# Reading a minibinder's interface with methyltransferase G

The surface covered by this 66-residue minibinder lies on ribosomal RNA small subunit methyltransferase G from Pseudomonadota. It spans several strands and the loops and helices beside them, mixing hydrophobic side chains with charged ones.

Target sequence: MKEDEARAWLAERFPAAAVSRLAHFAEIVTQETERQNLISPSTIPLIWSRHIVDSAQLLSFAPATAQHWVDIGTGAGFPGIVAAILFDGQVTMIEPRAKRAIFLRKTAEALGVSAIVHQARAETAPVKQANIISARAVATVDALFGMTAQYRSPETTYLLPRGRTGQDEIVKARGEWHGTFHVEQSVTDPTSIILIATGVRARCSASR

Starting binder: MKTIRELRISNEDLVAYLRRRGFRVEIDDEASRRSALAALGIRLYGRSKNRSYVSDDGNLVVETDD

The two are predicted to dock like this:
């Protein structure tokens, strides 16, 4: 996806005020990447497709009844801050690194978005049941399901951007986890997918 | 104005449809039926302006704009 296509894609789907907040966020990330490793510098010229639309496309798969979105290992705010701008509900971001957690809190305040940032490991974060769990490049799918067991309910939907290995990760995760799993094509990159999982629970009756 | 439709589907048909589309799915209780219906809603409507959700009665509900 080209940068102009990414901007058009957003303008077609979201209010102008929300797109303006996304533009402000892109500037904040670009400036802060000079001071700490938030995104790869090679992706700064591609920030609208590679990071903003790559995150925003997850909104297409948010269940209509979802009220609480939890993003694991948010880093620079992808998808966490993008979700906080676009999602009509509460967003909680979990980031173990102190500098990044501070950056996320300051950024949410600067953008005028209400979001919760926990500086914590995913396994120990004080988070209650989530309707949506997202994570970009944090852990393998099966490990992520183990790390987030306390957050999820039968109603939880996982929205997981994955690269070329995403199908293999589903096969491995099915060895330990029940659920309904499928993939959607990423709009930004034909080699990337979005893994969508519902009803995830441990296969507790089998030795695996 | 929104039109609201309730899509009724058997477990057998739901599993068959989802598996043909590359889903990994097992339905053995009400909870697994609800998760499979949620996945169907996302597959059919996730990239559209229509909304979908699973009703309390265990059916897929679709809201379409007229």
């Amino acid at each position: 996806m080209k940068e102009d296509e990414a901007r058009a894609w957003l303008a077609e789907r979201f209010p102008a005020a929300a797109v303006s907040r996304l533009a402000h966020f892109a500037e904040i990330v670009t400036q802060e990447t000079e001071r700490q490793n938030l995104i790869s510098p090679s992706t700064i010229p591609l920030i609208w497709s590679r990071h903003i639309v790559d995150s925003a496309q997850l909104l297409s798969f948010a269940p209509a009844t979802a009220q609480h979105w939890v993003d694991i290992g948010t880093g620079a705010g992808f998808p966490g801050i993008v979700a906080a701008i676009l999602f009509d509900g509460q967003v909680t971001m979990i980031e173990p690194r102190a500098k990044r957690a501070i950056f996320l809190r300051k950024t949410a305040e600067a953008l005028g978005v209400s979001a919760i940032v926990h500086q914590a490991r995913a396994e120990t974060a004080p988070v209650k049941q989530a309707n949506i769990i997202s994570a970009r490049a944090v852990a393998t799918v099966d490990a992520l399901f183990g790390m987030t067991a306390q957050y999820r309910s039968p109603e939880t939907t996982y929205l997981l951007p994955r690269g070329r290995t995403g199908q293999d990760e589903i096969v491995k995760a099915r060895g330990e986890w029940h659920g309904t799993f499928h993939v959607e094509q990423s709009v930004t990159d034909p080699t990337s997918i979005i893994l969508i999982a519902t009803g995830v629970r441990a296969r507790c009756s089998a030795s695996r | 104005m929104k039109t609201i439709r309730e899509l009724r589907i058997s477990n057998e048909d739901l599993v068959a449809y989802l598996r043909r589309r590359g889903f990994r799915v097992e339905i053995d209780d009400e909870a697994s039926r609800r998760s499979a219906l949620a996945a169907l809603g996302i597959r059919l409507y996730g990239r559209s302006k229509n909304r979908s959700y699973v009703s309390d009665d265990g059916n897929l509900v679709v809201e379409t704009d007229d």

All structures and binding effects here are computed estimates that would need confirming by experiment. Every mutation was made in the binder, on the best design so far.

## Trial 1: R24->I/A38->R

Binder R24, in a loop, lay against target R174 and shared a backbone hydrogen bond with target F181, while A38, in the binder's second helix, grazed target T198. With both mutations, predicted affinity rose sharply, and the pair was carried forward.

I24 kept the backbone bond and packed against target I170, R174 and F181, and R38 formed a salt bridge with target E155. Removing a positive charge beside an arginine and adding one beside a glutamate could both have helped.

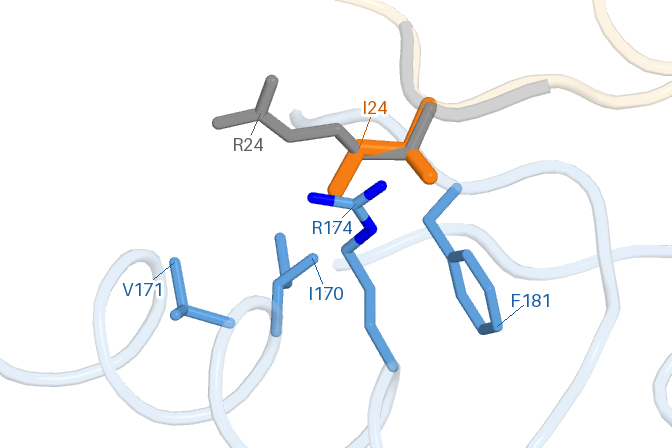
R24->I, with the old side chain in gray, the new one in orange, and target I170, V171, R174 and F181 in blue. Here and below, any dashes link polar atoms that lie close in one sampled model; the text goes by what most predictions agree on, which may be fewer bonds.

## Trial 2: R47->F

Binder R47, in the second helix, rested on target F61 and hydrogen-bonded to the backbone of target Q185. Phenylalanine was predicted to make the design bind far worse, and was dropped.

The ring settled against target R13, F14, L59 and S60, while binder S35 and R43 lost hydrogen bonds to the target backbone. Accommodating it may have pulled the helix out of position.

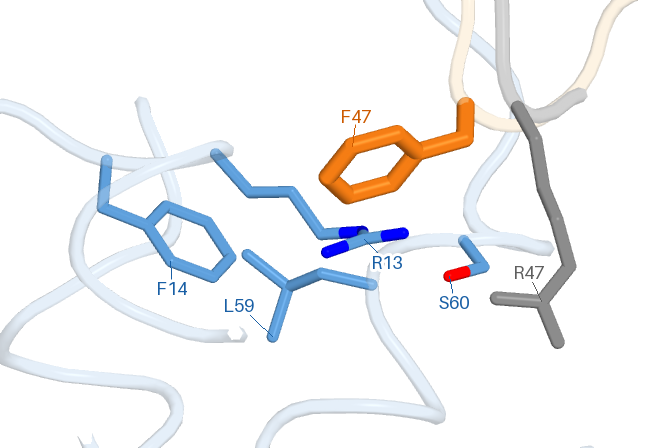
R47->F near target R13, F14, L59 and S60, with the old binder laid onto the new pose.

## Trial 3: F23->H/V25->N/R34->H

Binder loop residues F23 and V25 lay against target H182 and T180 respectively, and the helical R34 brushed target E155. With these mutations in place, the target was engaged far worse in the prediction than by the best design so far.

No reliable bound arrangement emerged. Making two hydrophobic contact residues polar is a plausible cause, but there were no new contacts to check this against.

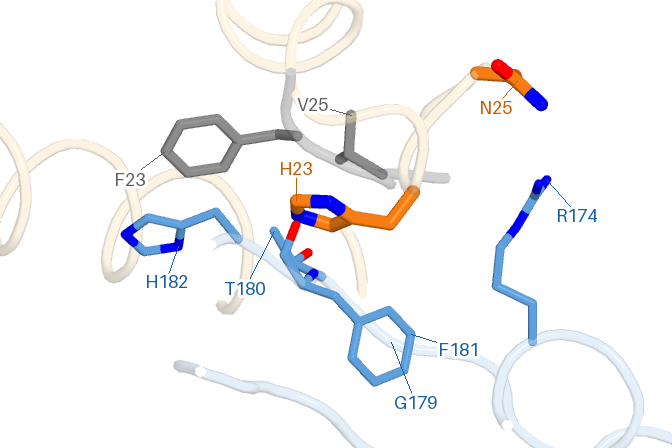
F23->H/V25->N laid onto the earlier pose, near target T180, F181 and H182.

## Trial 4: I24->R/R47->Y

Binder I24 packed against target I170, R174 and F181, while binder R47 reached target F61 and Q185. With this pair, computed affinity fell steeply.

The variant could not be placed with confidence. It restored a positive charge near target R174 and again put a ring at binder position 47, and either could have hurt.

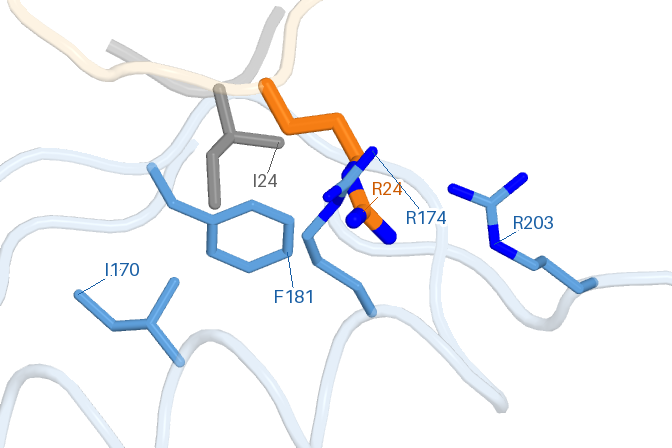
I24->R laid onto the earlier pose, near target I170, R174, F181 and R203.

## Trial 5: F23->H/R43->Y/Y53->M

Binder F23 touched target H182, and the strand residue Y53 skimmed target T65. The helical R43 formed a salt bridge with target E184 and a hydrogen bond to the backbone of target V183. The mutations made the design bind worse in the model.

H23 still touched target H182, but Y43 only grazed target H182 and E184, and M53 had no lasting contact. Binder I24 also lost target I170. The cost may have been spread over several sites.

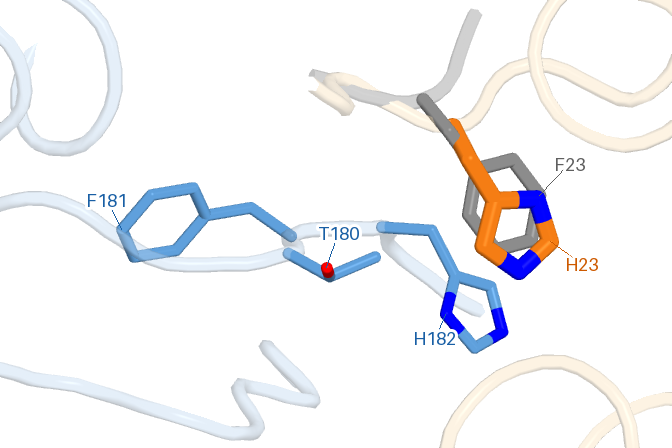
F23->H beside target T180, F181 and H182.

## Trial 6: F23->Y/I24->E/S52->W

Binder F23 and I24 covered target H182, I170, R174 and F181, while the strand residue S52 barely reached target A64. With all three replaced, modelled engagement was far poorer than for the best design so far.

Yet Y23 hydrogen-bonded to target H182, E24 formed a salt bridge with target R174, and W52 met target P63. Binder R43 and R47, meanwhile, lost their polar links to the target. Those losses, or the cost of stripping water from a glutamate, may have outweighed the gains.

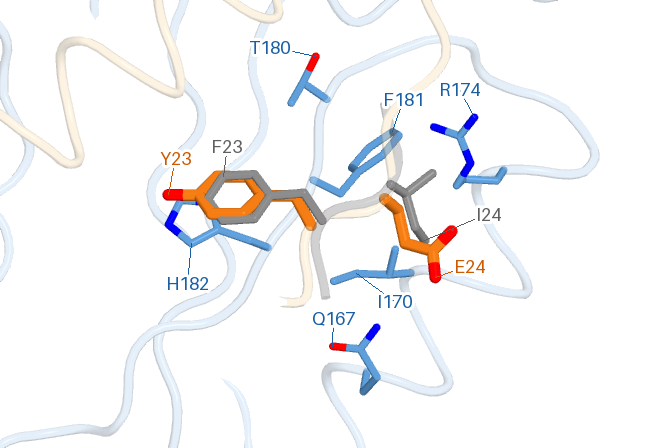
F23->Y/I24->E with target I170, R174, F181 and H182.

## Trial 7: I42->R/G58->D

Binder I42, in the second helix, sat against target F61 and I196, whereas the strand residue G58 had no regular partner. With these mutations, expected affinity dropped sharply.

No dependable pose was found. Forcing a charge onto a hydrophobic patch is a likely explanation, though replacing the glycine might also have disturbed the binder's fold.

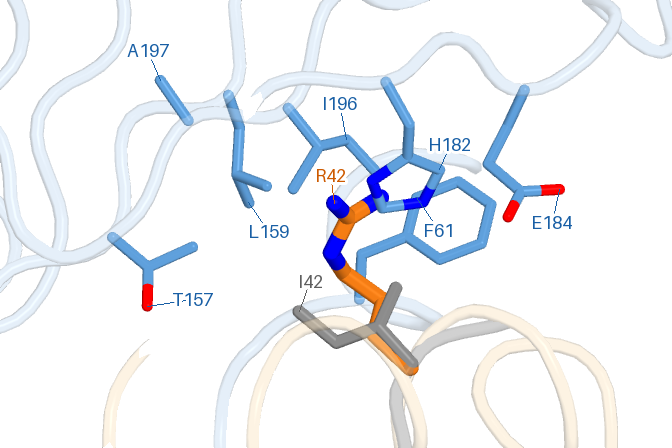
I42->R laid onto the earlier pose, near target F61, T157 and I196.

## Trial 8: S35->A

Binder S35, in the second helix, packed against target T198, bonded to it through the backbone, and also hydrogen-bonded to the backbone of target G199. Alanine was predicted to make the design bind better, and was kept.

A35 retained the contacts with target T198 and gave up the bond to G199, so contacts alone do not explain the gain. Alanine favors helices, and the serine hydroxyl may have cost more to bury than its bond repaid.

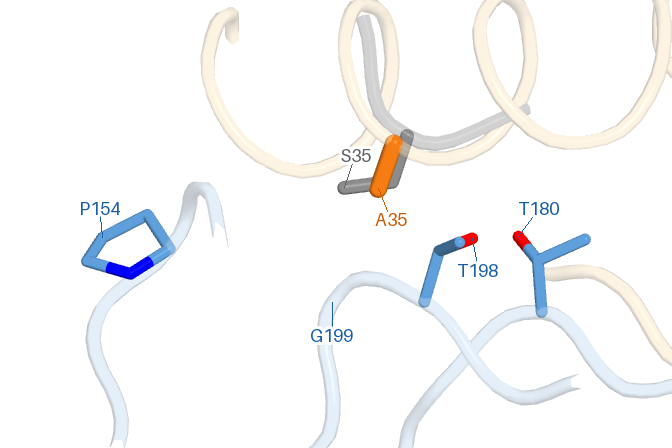
S35->A beside target P154, T180, T198 and G199.

## Trial 9: G46->K/R47->L

Binder G46, in the same helix, skimmed target S60 and F61, and its neighbor R47 contacted target F61 and Q185. With both mutations in place, the target was predicted to be engaged worse than by the best design so far.

K46 reached target F61 and formed a salt bridge with target E184, but L47 made no lasting contact and binder R43 lost part of its hold. The lysine apparently could not make up the difference.

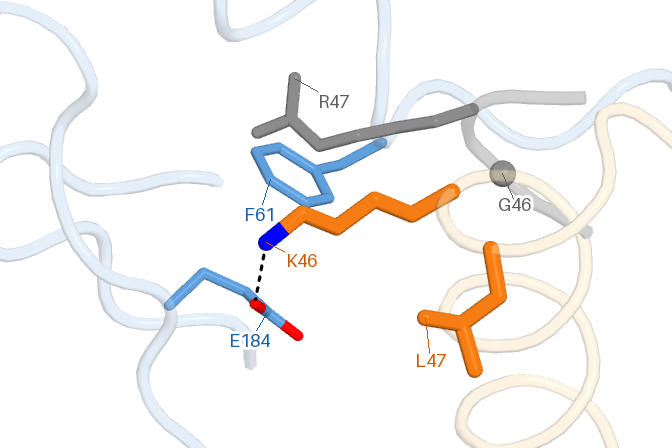
G46->K/R47->L near target F61 and E184, with the old binder laid onto the new pose.

## Trial 10: A35->L/I42->W

Binder A35 sat against target T198, and binder I42 against target F61 and I196. With both enlarged, predicted affinity fell a long way.

The model gave no trustworthy placement. Both replacements were hydrophobic, so excess bulk at one or both sites seems the likely problem.

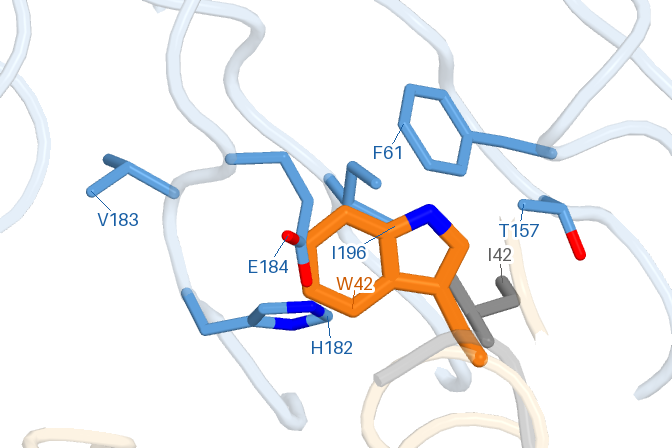
I42->W laid onto the earlier pose, near target F61, T157, H182 and I196.

## Trial 11: D28->Y/R43->Y/G46->A

Binder D28, in a loop, formed a salt bridge with target R201. R43 held target V183 and E184, and G46 grazed target S60 and F61. Together the mutations made the design bind better in the calculation, and all were carried forward.

Y28 lay against target H178 and R201, hydrogen-bonding to the latter. Y43 packed against target H182, and A46 against target F61. Binder D29 and R47 took over the salt bridges to target R201 and E184, although binder R38 lost its bridge and R47 its earlier contacts. Added packing probably helped, but no single mutation can be credited, and R43->Y had also been part of the unfavorable trial 5.

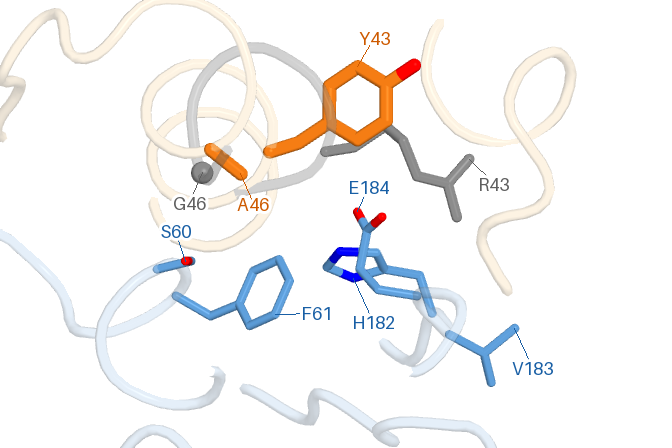
R43->Y/G46->A with target S60, F61, H182 and E184.

## Trial 12: F23->T/Y28->Q

Binder F23 rested on target H182, and binder Y28 on target H178 and R201. With both rings replaced, computed affinity fell.

T23 kept contact with target H182 and added a hydrogen bond, but Q28 scarcely reached its partners, and binder E26 lost its bond to target H178. Reduced aromatic packing may account for the decline.

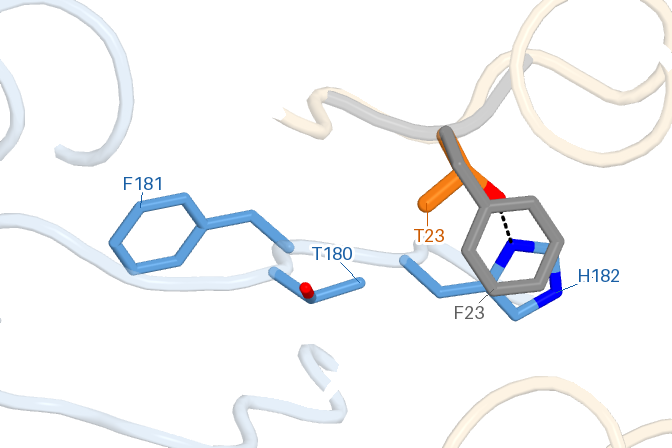
F23->T beside target T180, F181 and H182.

## Trial 13: F23->Y/Y28->D/A35->S

Binder F23 touched target H182, Y28 covered target H178 and R201, and A35 met target T198. These mutations were predicted to make the design bind worse.

Y23 stayed against target H182, and S35 hydrogen-bonded to target T180, T198 and G199. However, D28 only brushed target R201, and binder E26 again lost target H178. As in trial 8, serine's extra bonding seemed to buy little.

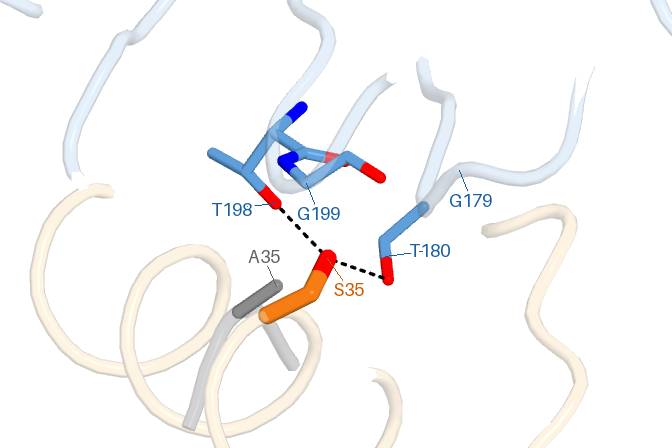
A35->S beside target G179, T180, T198 and G199.

## Trial 14: E26->V/A35->I

Binder E26, in a loop, hydrogen-bonded to target H178 and formed a salt bridge with target R203, while binder A35 lay against target T198. With this pair in place, predicted engagement was far weaker than for the best design so far.

The bound position was left uncertain. Valine cannot make glutamate's polar contacts, and branched isoleucine may have crowded a site suited to alanine.

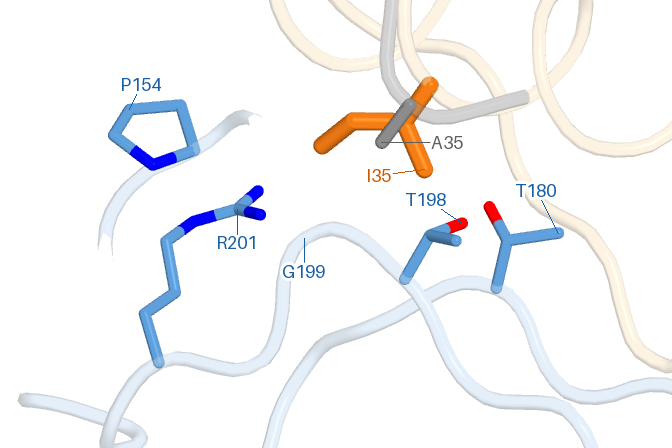
A35->I laid onto the earlier pose, near target P154, T180, T198 and G199.

## Trial 15: F23->Y/A35->S/Y43->H

Binder F23 and Y43 both leaned on target H182, and binder A35 on target T198. With these mutations, modelled affinity fell steeply.

Y23 and S35 behaved as in trial 13, and binder E26 lost the same bond, while H43 had no stable contact. The larger drop suggests that, in this background, Y43->H cost more than Y28->D.

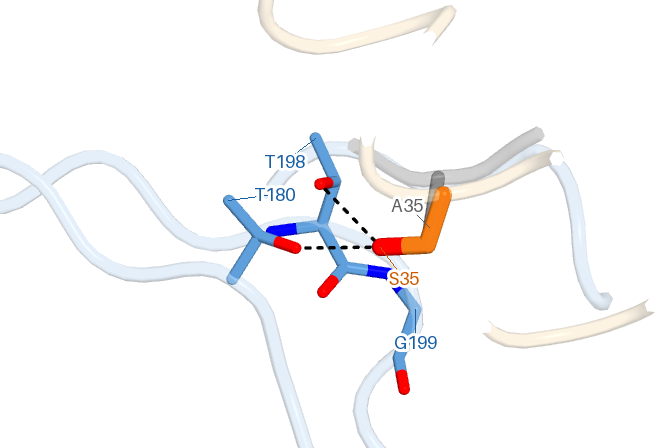
A35->S with target T180, T198 and G199.

## Trial 16: F23->D/R47->K/K49->G

Binder F23 touched target H182, R47 formed a salt bridge with target E184, and the loop residue K49 grazed target S60. The mutations made the design bind worse in the prediction.

D23 packed against and hydrogen-bonded to target H182, but neither K47 nor G49 kept a contact. Lysine preserved the charge yet lost the salt bridge, perhaps because it lacks arginine's reach.

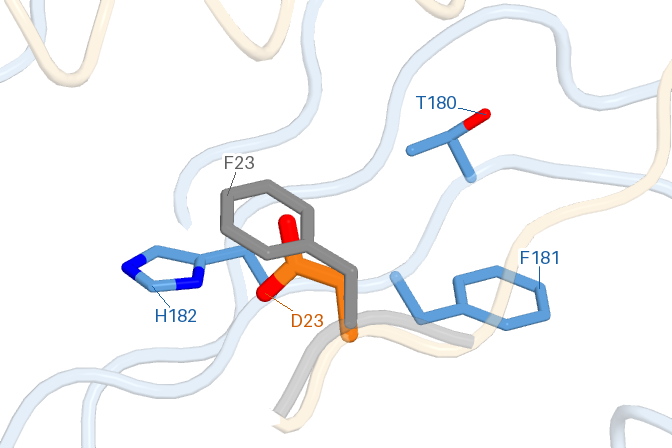
F23->D beside target T180, F181 and H182.

## What this target wants

The best design overall came from trial 11 and was predicted to bind far better than the start, with a confidently modelled interface. It carried R24->I/D28->Y/S35->A/A38->R/R43->Y/G46->A.

Final binder: MKTIRELRISNEDLVAYLRRRGFIVEIYDEASRRAALRALGIYLYARSKNRSYVSDDGNLVVETDD

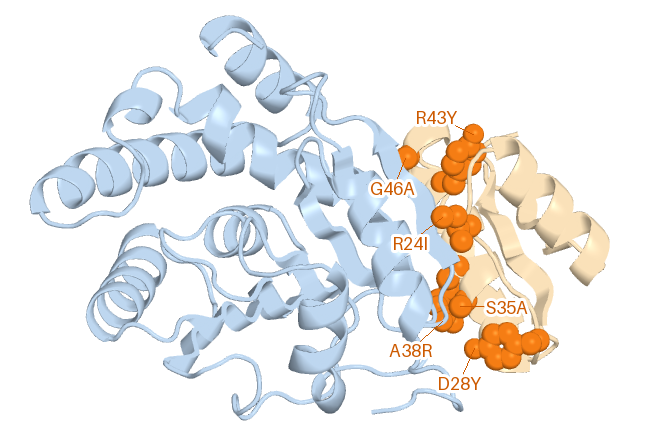
The final complex, with the target in pale blue, the binder in pale orange, and side chains that differ from the start as orange spheres.

In the binder's loop, the predictions favor hydrophobic residues at positions 23 to 25, along the target strand from T180 to H182, with binder I24 bonded to its backbone. Beside them, binder E26, Y28 and D29 offer acidic groups and a ring to target H178, R201 and R203.

In the binder's second helix, they favor alanine at 35 against target T198, the only gain traced to a single mutation. The preferred combination also has isoleucine at 42 and alanine at 46 against target F61, tyrosine at 43 against target H182, and arginines at 38 and 47 near target E155 and E184.

The predictions argue against phenylalanine at binder position 47. Less directly, because the mutations came in groups, they disfavor other replacements there, polar residues at 23, charge at 24 or 42, and extra bulk at 35 or 42. On this surface, they tend to favor side chains that fit closely over those that merely add a hydrogen bond.